# Designing a minibinder against DNA polymerase III polC-type

The target is DNA polymerase III polC-type, possibly a single domain of it.

Target sequence: MNFVAFDFETANAKRNSACSLALTVVQNNQIVDELYSLINPKTNFDYRNIAIHGIKPQMVADSPDFSELWPHIESFFTPESLVVAHNAPFDCSVLTRTLEKYGIAAPHFNVIDTVKTSKQFYDFQDNKLDTLCQNLDIDLAHHHNALDDSQACAKILLSQLQNFGSDTLKSFIYKYPRKR

Starting binder sequence: MKKKQLILFFRLEDSEIRREFLKRAYEIVNSSSNKEEFEEKFEKLVEEYKKYGLKVSRYSVYQ

Predicted complex (target, then binder):
């Protein structure tokens, strides 16, 4: 199975305020590459967001804005791609709203939401990323770090692939944006 | 206008060592005056972390 897991952190409550992005690239059921970038969100930081992820305005002041990052990663978000996120509606909205801020059209791609797969496959206390990692013995040292969270998301899907098979997981694939 | 940006494609298995590596990489971005100074310092950092399994596929520094 080939896919890219991704995770955003945001500077404030707005979906166009991405301040970090991580990708975890999986090819033939193996993690083969990772991307991490801080992003200048070109907006204010809310203290509550900083408390969660530790990214402060001065850390991103000289970072690329998303329009500068996008050319390096847009090839992962095509109609042939499978993209994976934990609570995918959030991260997909952050992606498209952040692109919209720079006048870039939303890409079309295939999605699996590991919250939805986990609700189907497990009967744990909840389907939060840290609960899943704890029950599946997946190391998650720094929850709310984009890189650690994207890697954990990739490992959750790989565990589900091994235990439930690719045909079962394919039933969770949907096209983004939904309904053209 | 001079921009200090790092876009990094890499692999490092251990979460704590990965986090340490990234912190030091961004410190080098912030302390470097140009691309050549960054590249010199970053290549030394990469060499230091090879013993932990670090592989760098590519990177971009905008200057």
């Amino acid at each position: 199975m080939n896919f890219v897991a991704f995770d955003f952190e945001t500077a404030n409550a707005k979906r166009n305020s991405a301040c970090s992005l991580a990708l975890t690239v999986v090819q033939n059921n193996q993690i083969v590459d990772e991307l991490y970038s801080l992003i200048n969100p070109k907006t204010n930081f809310d203290y509550r967001n900083i408390a969660i992820h530790g990214i402060k305005p001065q850390m991103v002041a000289d970072s690329p804005d998303f329009s500068e990052l996008w050319p390096h990663i847009e090839s992962f978000f095509t109609p042939e791609s499978l993209v994976v996120a934990h609570n995918a509606p959030f991260d997909c909205s952050v992606l498209t709203r952040t692109l919209e801020k720079y006048g870039i059209a939303a890409p079309h791609f295939n999605v699996i939401d590991t919250v939805k797969t986990s609700k189907q496959f497990y009967d744990f206390q909840d389907n939060k990323l840290d609960t899943l990692c704890q029950n599946l013995d997946i190391d998650l040292a720094h929850h709310h770090n984009a890189l650690d969270d994207s890697q954990a998301c990739a490992k959750i899907l790989l565990s589900q692939l091994q235990n439930f098979g690719s045909d079962t997981l394919k039933s969770f694939i949907y096209k983004y944006p939904r309904k053209r | 206008m001079k921009k200090k940006q790092l876009i990094l494609f890499f692999r490092l298995e251990d979460s704590e060592i990965r986090r340490e590596f990234l912190k030091r990489a961004y410190e080098i971005v912030n302390s470097s005056s140009n691309k050549e100074e960054f590249e010199e310092k970053f290549e030394k950092l990469v060499e230091e972390y090879k013993k932990y399994g670090l592989k760098v596929s590519r990177y971009s520094v905008y200057q």

All structures and changes in binding described here are computed, and none has been checked by measurement.

## The binder's first helix and the loop before it

Is the L12H mutant predicted to bind worse than the starting design?

No, the two are predicted to be comparable. Binder position 12 lies in the loop after the first strand and hydrogen-bonds to target E34 through its backbone. Histidine keeps that bond just as leucine does, which may be why the swap matters little. The starting design remains the incumbent, the best design so far and the one on which the next mutant is built.

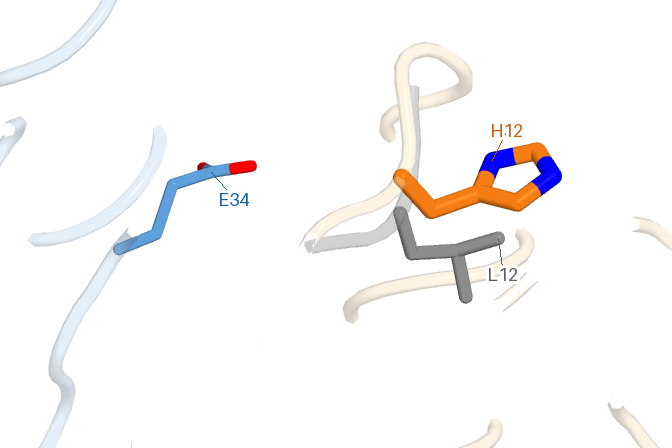
L12H beside target E34, with the old side chain in gray, the new one in orange and target residues in blue. Dashes in these pictures mark polar contacts in a single prediction; some don't hold up in repeat predictions, and the text doesn't count them.

How does R18K change predicted binding?

It boosts predicted binding, and this mutant becomes the incumbent. In the binder's first helix, R18 forms salt bridges with target E34 and D148, rests against L147 and hydrogen-bonds to Q151. Lysine gives up the D148 bridge but keeps the rest. Meanwhile, binder R11 gains a hydrogen bond to the backbone of target I31 and packing against V32. The slimmer positive side chain may let the neighboring strand settle more closely.

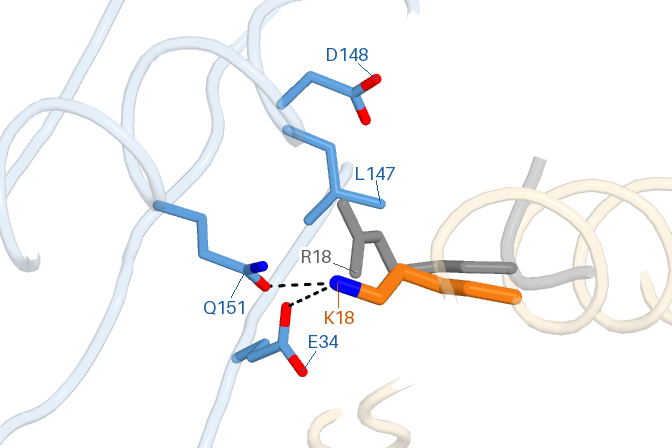
R18K with target E34, L147, D148 and Q151.

## The binder's strands and their surroundings

Does F9V confer improved recognition of the target?

No, predicted recognition worsens, so F9 stays. From the binder's first strand, its ring lies against target D33, L35 and F76. Valine still meets D33 and L35 but falls short of F76, and binder F10 loses its backbone hydrogen bond to target D33. The ring probably both fills a hydrophobic patch and steadies the strand.

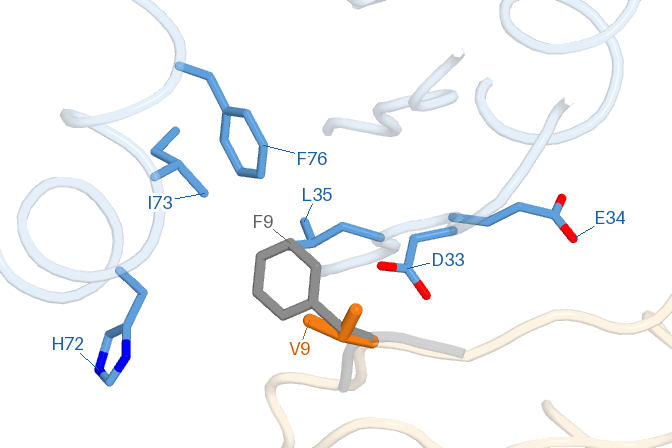
F9V among target residues including D33, L35 and F76.

Is binding stronger or weaker with F9I, Y26D, R58W and S60A together?

It is predicted to be far weaker, and the incumbent stands. The mutant cannot be placed reliably on the target, so only the old contacts offer clues. Binder F9 reaches target F76, and R58, in the binder's second strand, hydrogen-bonds to the backbone of target H72. Binder Y26 and S60 only graze the target. Given the F9V result, losing the ring is a plausible cause, but this mutant does not isolate it.

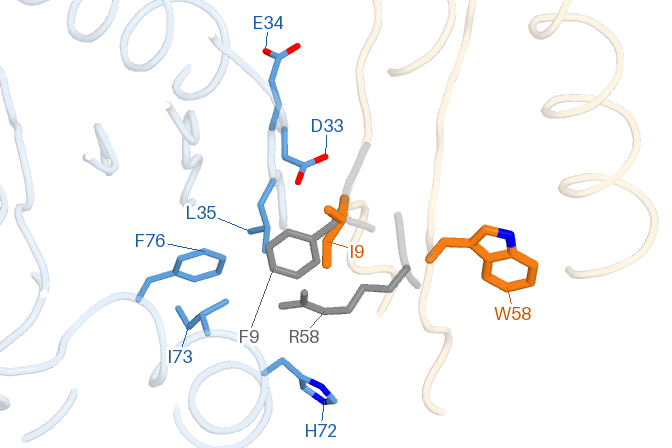
F9I and R58W with target residues including D33, L35, H72 and F76.

Is the mutant carrying K4R, R11K and Y26W worse at binding than the incumbent?

Yes, it is predicted to be far worse, and it is set aside. In the binder's first strand, R11 lies along target I31, V32 and E34, with a hydrogen bond to the I31 backbone and a salt bridge to E34. Lysine keeps only the V32 contact, and binder L12 loses its backbone bond to target E34. Binder K3 also comes close to the like charge of target K42. Positions 4 and 26 of the binder make little contact before or after. Arginine's broad, hydrogen-bonding tip may be needed at 11, although the other mutations could contribute.

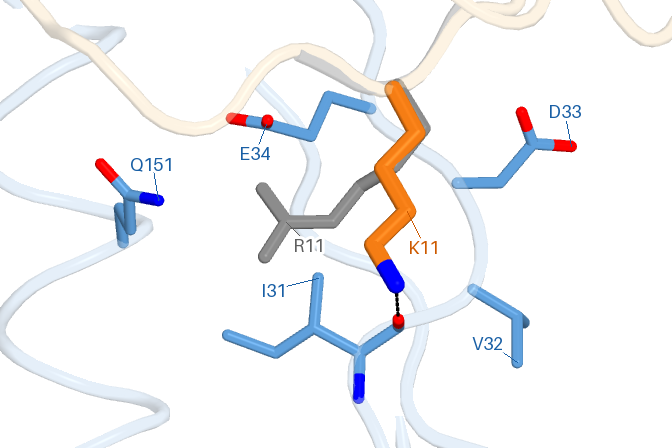
R11K with target residues including I31, V32 and E34.

## The two ends of the interface

What do Q5K, K18R and Y62F together do to binding?

They leave predicted binding about as it is, so none is kept. In the binder's first strand, Q5 touches only target P64, whereas lysine also lies against S63 and E68 and forms a salt bridge with E68. Binder position 62, in the second strand, trades its hydrogen bond and packing with target H72 for packing against P64 and E68. Binder R18 regains target D148 but loses the bond to Q151. Since K18R undoes an earlier gain, the tie may reflect opposing effects.

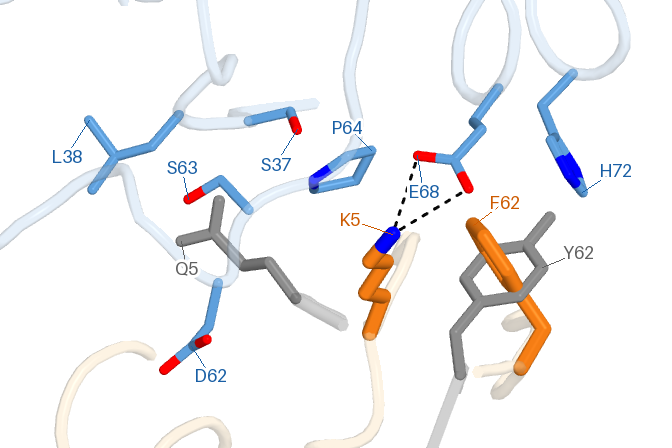
Q5K and Y62F with target residues including S63, P64, E68 and H72.

Do Q5K, L12Y and R19H improve recognition of the target?

Yes, predicted recognition improves, and all three pass into the new incumbent. Binder K5 again lies along target S63, P64 and E68 and pairs its charge with E68, while binder Y12 keeps the backbone bond to target E34. In the first helix, binder position 19 leaves target H142 to rest against L147 and hydrogen-bond to D148.

Nearby, binder F10 gains packing against target L147, binder K18 packs against target E34, and the backbone of binder E13 bonds to target Q151. Lysine plausibly suits the acidic partner, and the shorter histidine may help seat the helix, but the credit cannot be divided.

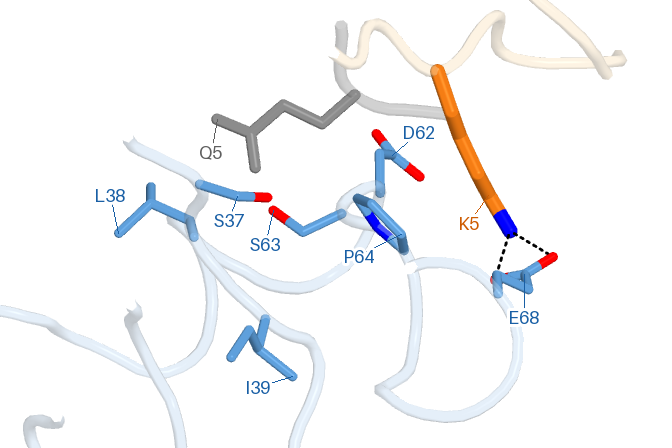
Q5K with target residues including S63, P64 and E68.

Which word fits binding after V29L, N30K, E39D and Y62F: stronger or weaker?

Stronger is the prediction, and this mutant takes over as the incumbent. Binder positions 29 and 30, in the first helix, and 39, in the second, have no lasting contact with the target in either form. Binder position 62 rests against target E68 with or without its hydroxyl. The visible gain is elsewhere, a salt bridge from binder K3 to target D62. The mutated residues' own contacts do not explain the improvement.

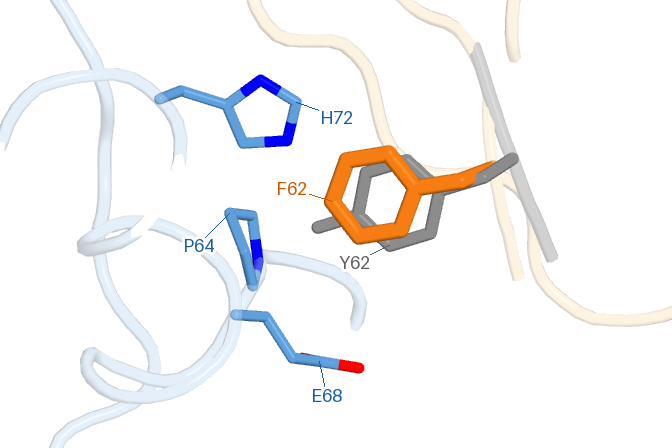
Y62F with target P64, E68 and H72.

Does the mutant with Y12Q, E13L and S60R bind worse than the incumbent?

Yes, its computed binding is far worse, and the incumbent is unchanged. In the binder's loop, Y12 makes a backbone bond to target E34, while E13 makes one to target Q151 and a salt bridge with K155. Neither replacement holds a steady contact, and leucine has no charge to offer K155. Binder K3 also loses target D62, and binder F9 loses target D33.

There are gains: binder R60 hydrogen-bonds to target H72, binder R11 adds bonds to target V32 and D33, and binder H19 meets target H142. These apparently cannot make up for the loosened loop and the other losses.

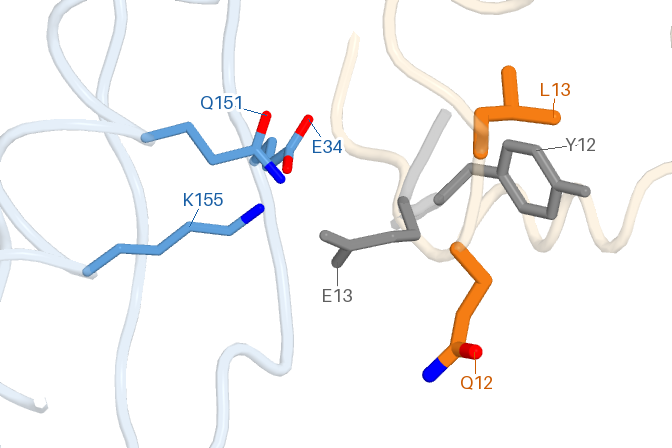
E13L and Y12Q with target E34, Q151 and K155.

## Along the first strand and into the helix

How does F9I alone change binding?

It erodes predicted binding severely and is not kept. The incumbent's F9 touches target D33, L35 and F76, but the mutant has no trustworthy bound arrangement. Isoleucine is hydrophobic too, so that property is evidently not enough. Like valine, it branches next to the backbone and lacks a flat ring, which suggests that shape and reach matter. The contacts do not show why its penalty is larger than valine's.

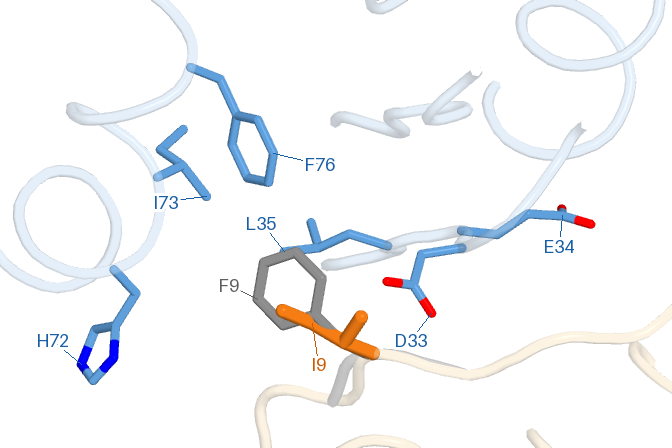
F9I among target residues including D33, L35 and F76.

Is the target better recognized after K5Y, Y12L, H19R and D39K?

No, modelled recognition worsens, so the incumbent stays. Tyrosine at binder position 5 still touches target P64 and E68 but loses S63 and the salt bridge. Binder R19 returns to target H142, leaving L147 and D148. Binder position 12 keeps its backbone bond, and 39 still makes no steady contact. Binder K3 switches from target D62 to E68 and approaches the positive K42. The result fits a preference for K5 and H19 without separating them.

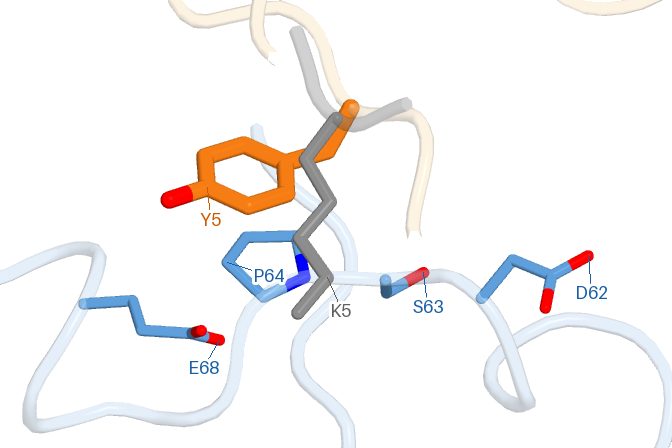
K5Y with target D62, S63, P64 and E68.

Do I7T, Y12R and F62L make binding stronger or weaker?

They make predicted binding much weaker, and none is carried forward. In the incumbent, I7 of the first strand nestles against target L69 and H72, binder Y12 bonds to target E34, and binder F62 rests on target E68. No dependable complex emerges for the mutant. A smaller, polar threonine may cover L69 poorly, though either of the other mutations could also be responsible.

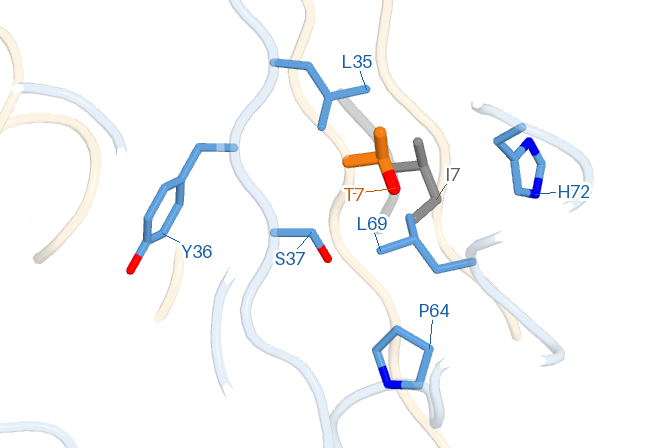
I7T with target residues including L35, L69 and H72.

Is a mutant combining F9Y, F10Y and E16D a poorer binder than the incumbent?

Yes, it is expected to be far poorer, and it is dropped. Its position on the target is uncertain, so its contacts are unknown. In the incumbent, F10 hydrogen-bonds through its backbone to target D33 and E34, pairing strand with strand, and binder E16 hydrogen-bonds from the helix to target H142. A hydroxyl on the ring at binder position 9 may fit badly beside target L35 and F76. The added hydroxyl at 10 or the shorter acid at 16 could matter as well.

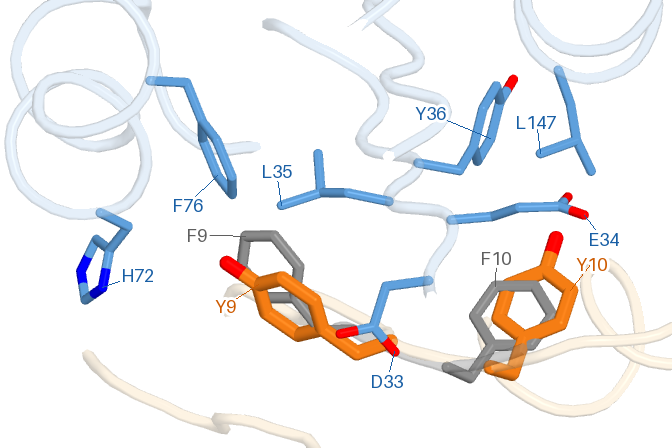
F9Y and F10Y with target residues including D33, E34, L35, F76 and L147.

What happens to binding with I7F, F9M, E16K and F62L?

Predicted binding falls sharply, and the incumbent holds. The strand's packing looks intact: binder F7 keeps target L69 and H72 and adds L35, while binder M9 touches the same residues as F9. Binder position 62 shifts from target E68 to H72. Binder K16 loses the hydrogen bond that E16 makes to target H142, which binder H19 now touches. The charge reversal or a poorer hydrophobic fit may be to blame, but the contacts hardly account for so large a drop.

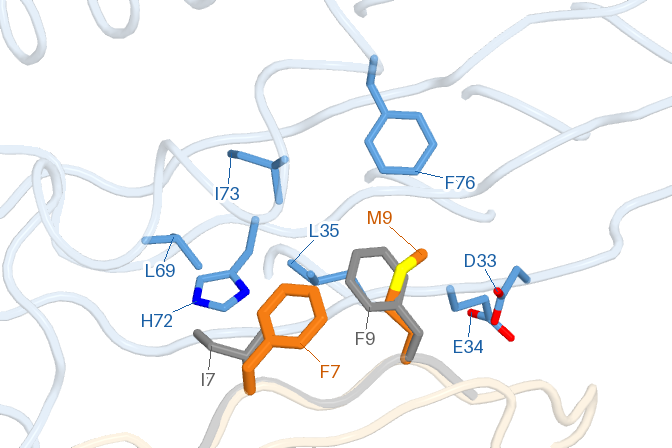
F9M and I7F with target residues including L35, L69, H72 and F76.

Do K4R, I7L and F10R confer improved recognition?

No, predicted recognition is far worse, and the incumbent is retained. The mutant's placement is too uncertain to read contacts from. In the incumbent, K4 merely brushes target D62, while binder I7 and F10 hold the strand against the target. Leucine may fit target L69 and H72 less well than isoleucine. Although binder F10 bonds through its backbone, exchanging its ring for a charge could disturb the fold that presents that backbone. Neither idea is tested alone.

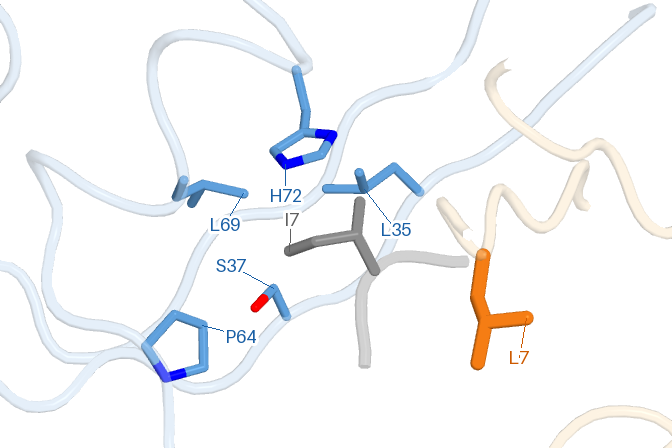
I7L, with the mutant laid onto the incumbent's pose, near target residues including L69 and H72.

## The whole interface

The best design overall is the one formed by adding V29L, N30K, E39D and Y62F to the earlier R18K, Q5K, L12Y and R19H. It is predicted to bind far better than the starting design, and its interface is modelled with confidence.

Final binder sequence: MKKKKLILFFRYEDSEIKHEFLKRAYEILKSSSNKEEFDEKFEKLVEEYKKYGLKVSRYSVFQ

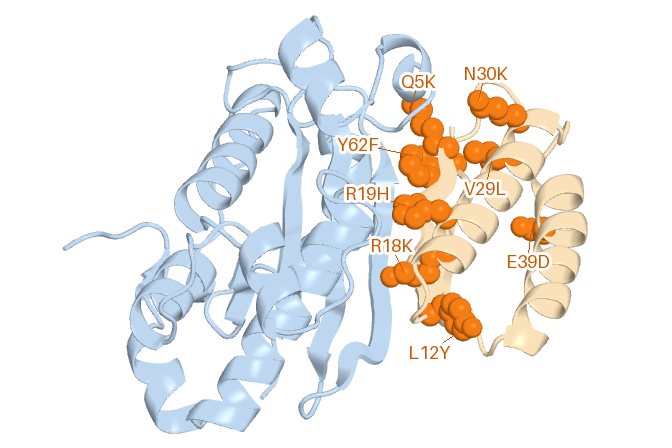
The whole final complex, with the target in pale blue, the binder in pale orange and side chains that differ from the start as orange spheres.

The predictions favor a binder strand that pairs with target D33 and E34 through the backbone at position 10 and lays hydrophobic side chains on target L35, L69, H72 and F76. Phenylalanine at binder position 9 has the clearest support, since valine and isoleucine each lower predicted binding on their own. Binder I7, F10 and R11 also appear worth keeping, though that evidence comes from combined mutations.

Around this strand, the predictions favor matched charges and polar partners. Lysine is preferred to arginine at binder position 18, beside target E34. With less certainty, they favor binder K5 at target E68, binder K3 at target D62, binder E13 at target K155, binder E16 at target H142, and binder H19 at target L147 and D148. Binder position 12 keeps its backbone bond with leucine, histidine or tyrosine.

The predictions argue against short, branched side chains at 9, against changes that detach the loop at 12 and 13, and against assuming that a chemically similar residue is a safe substitute along the first strand.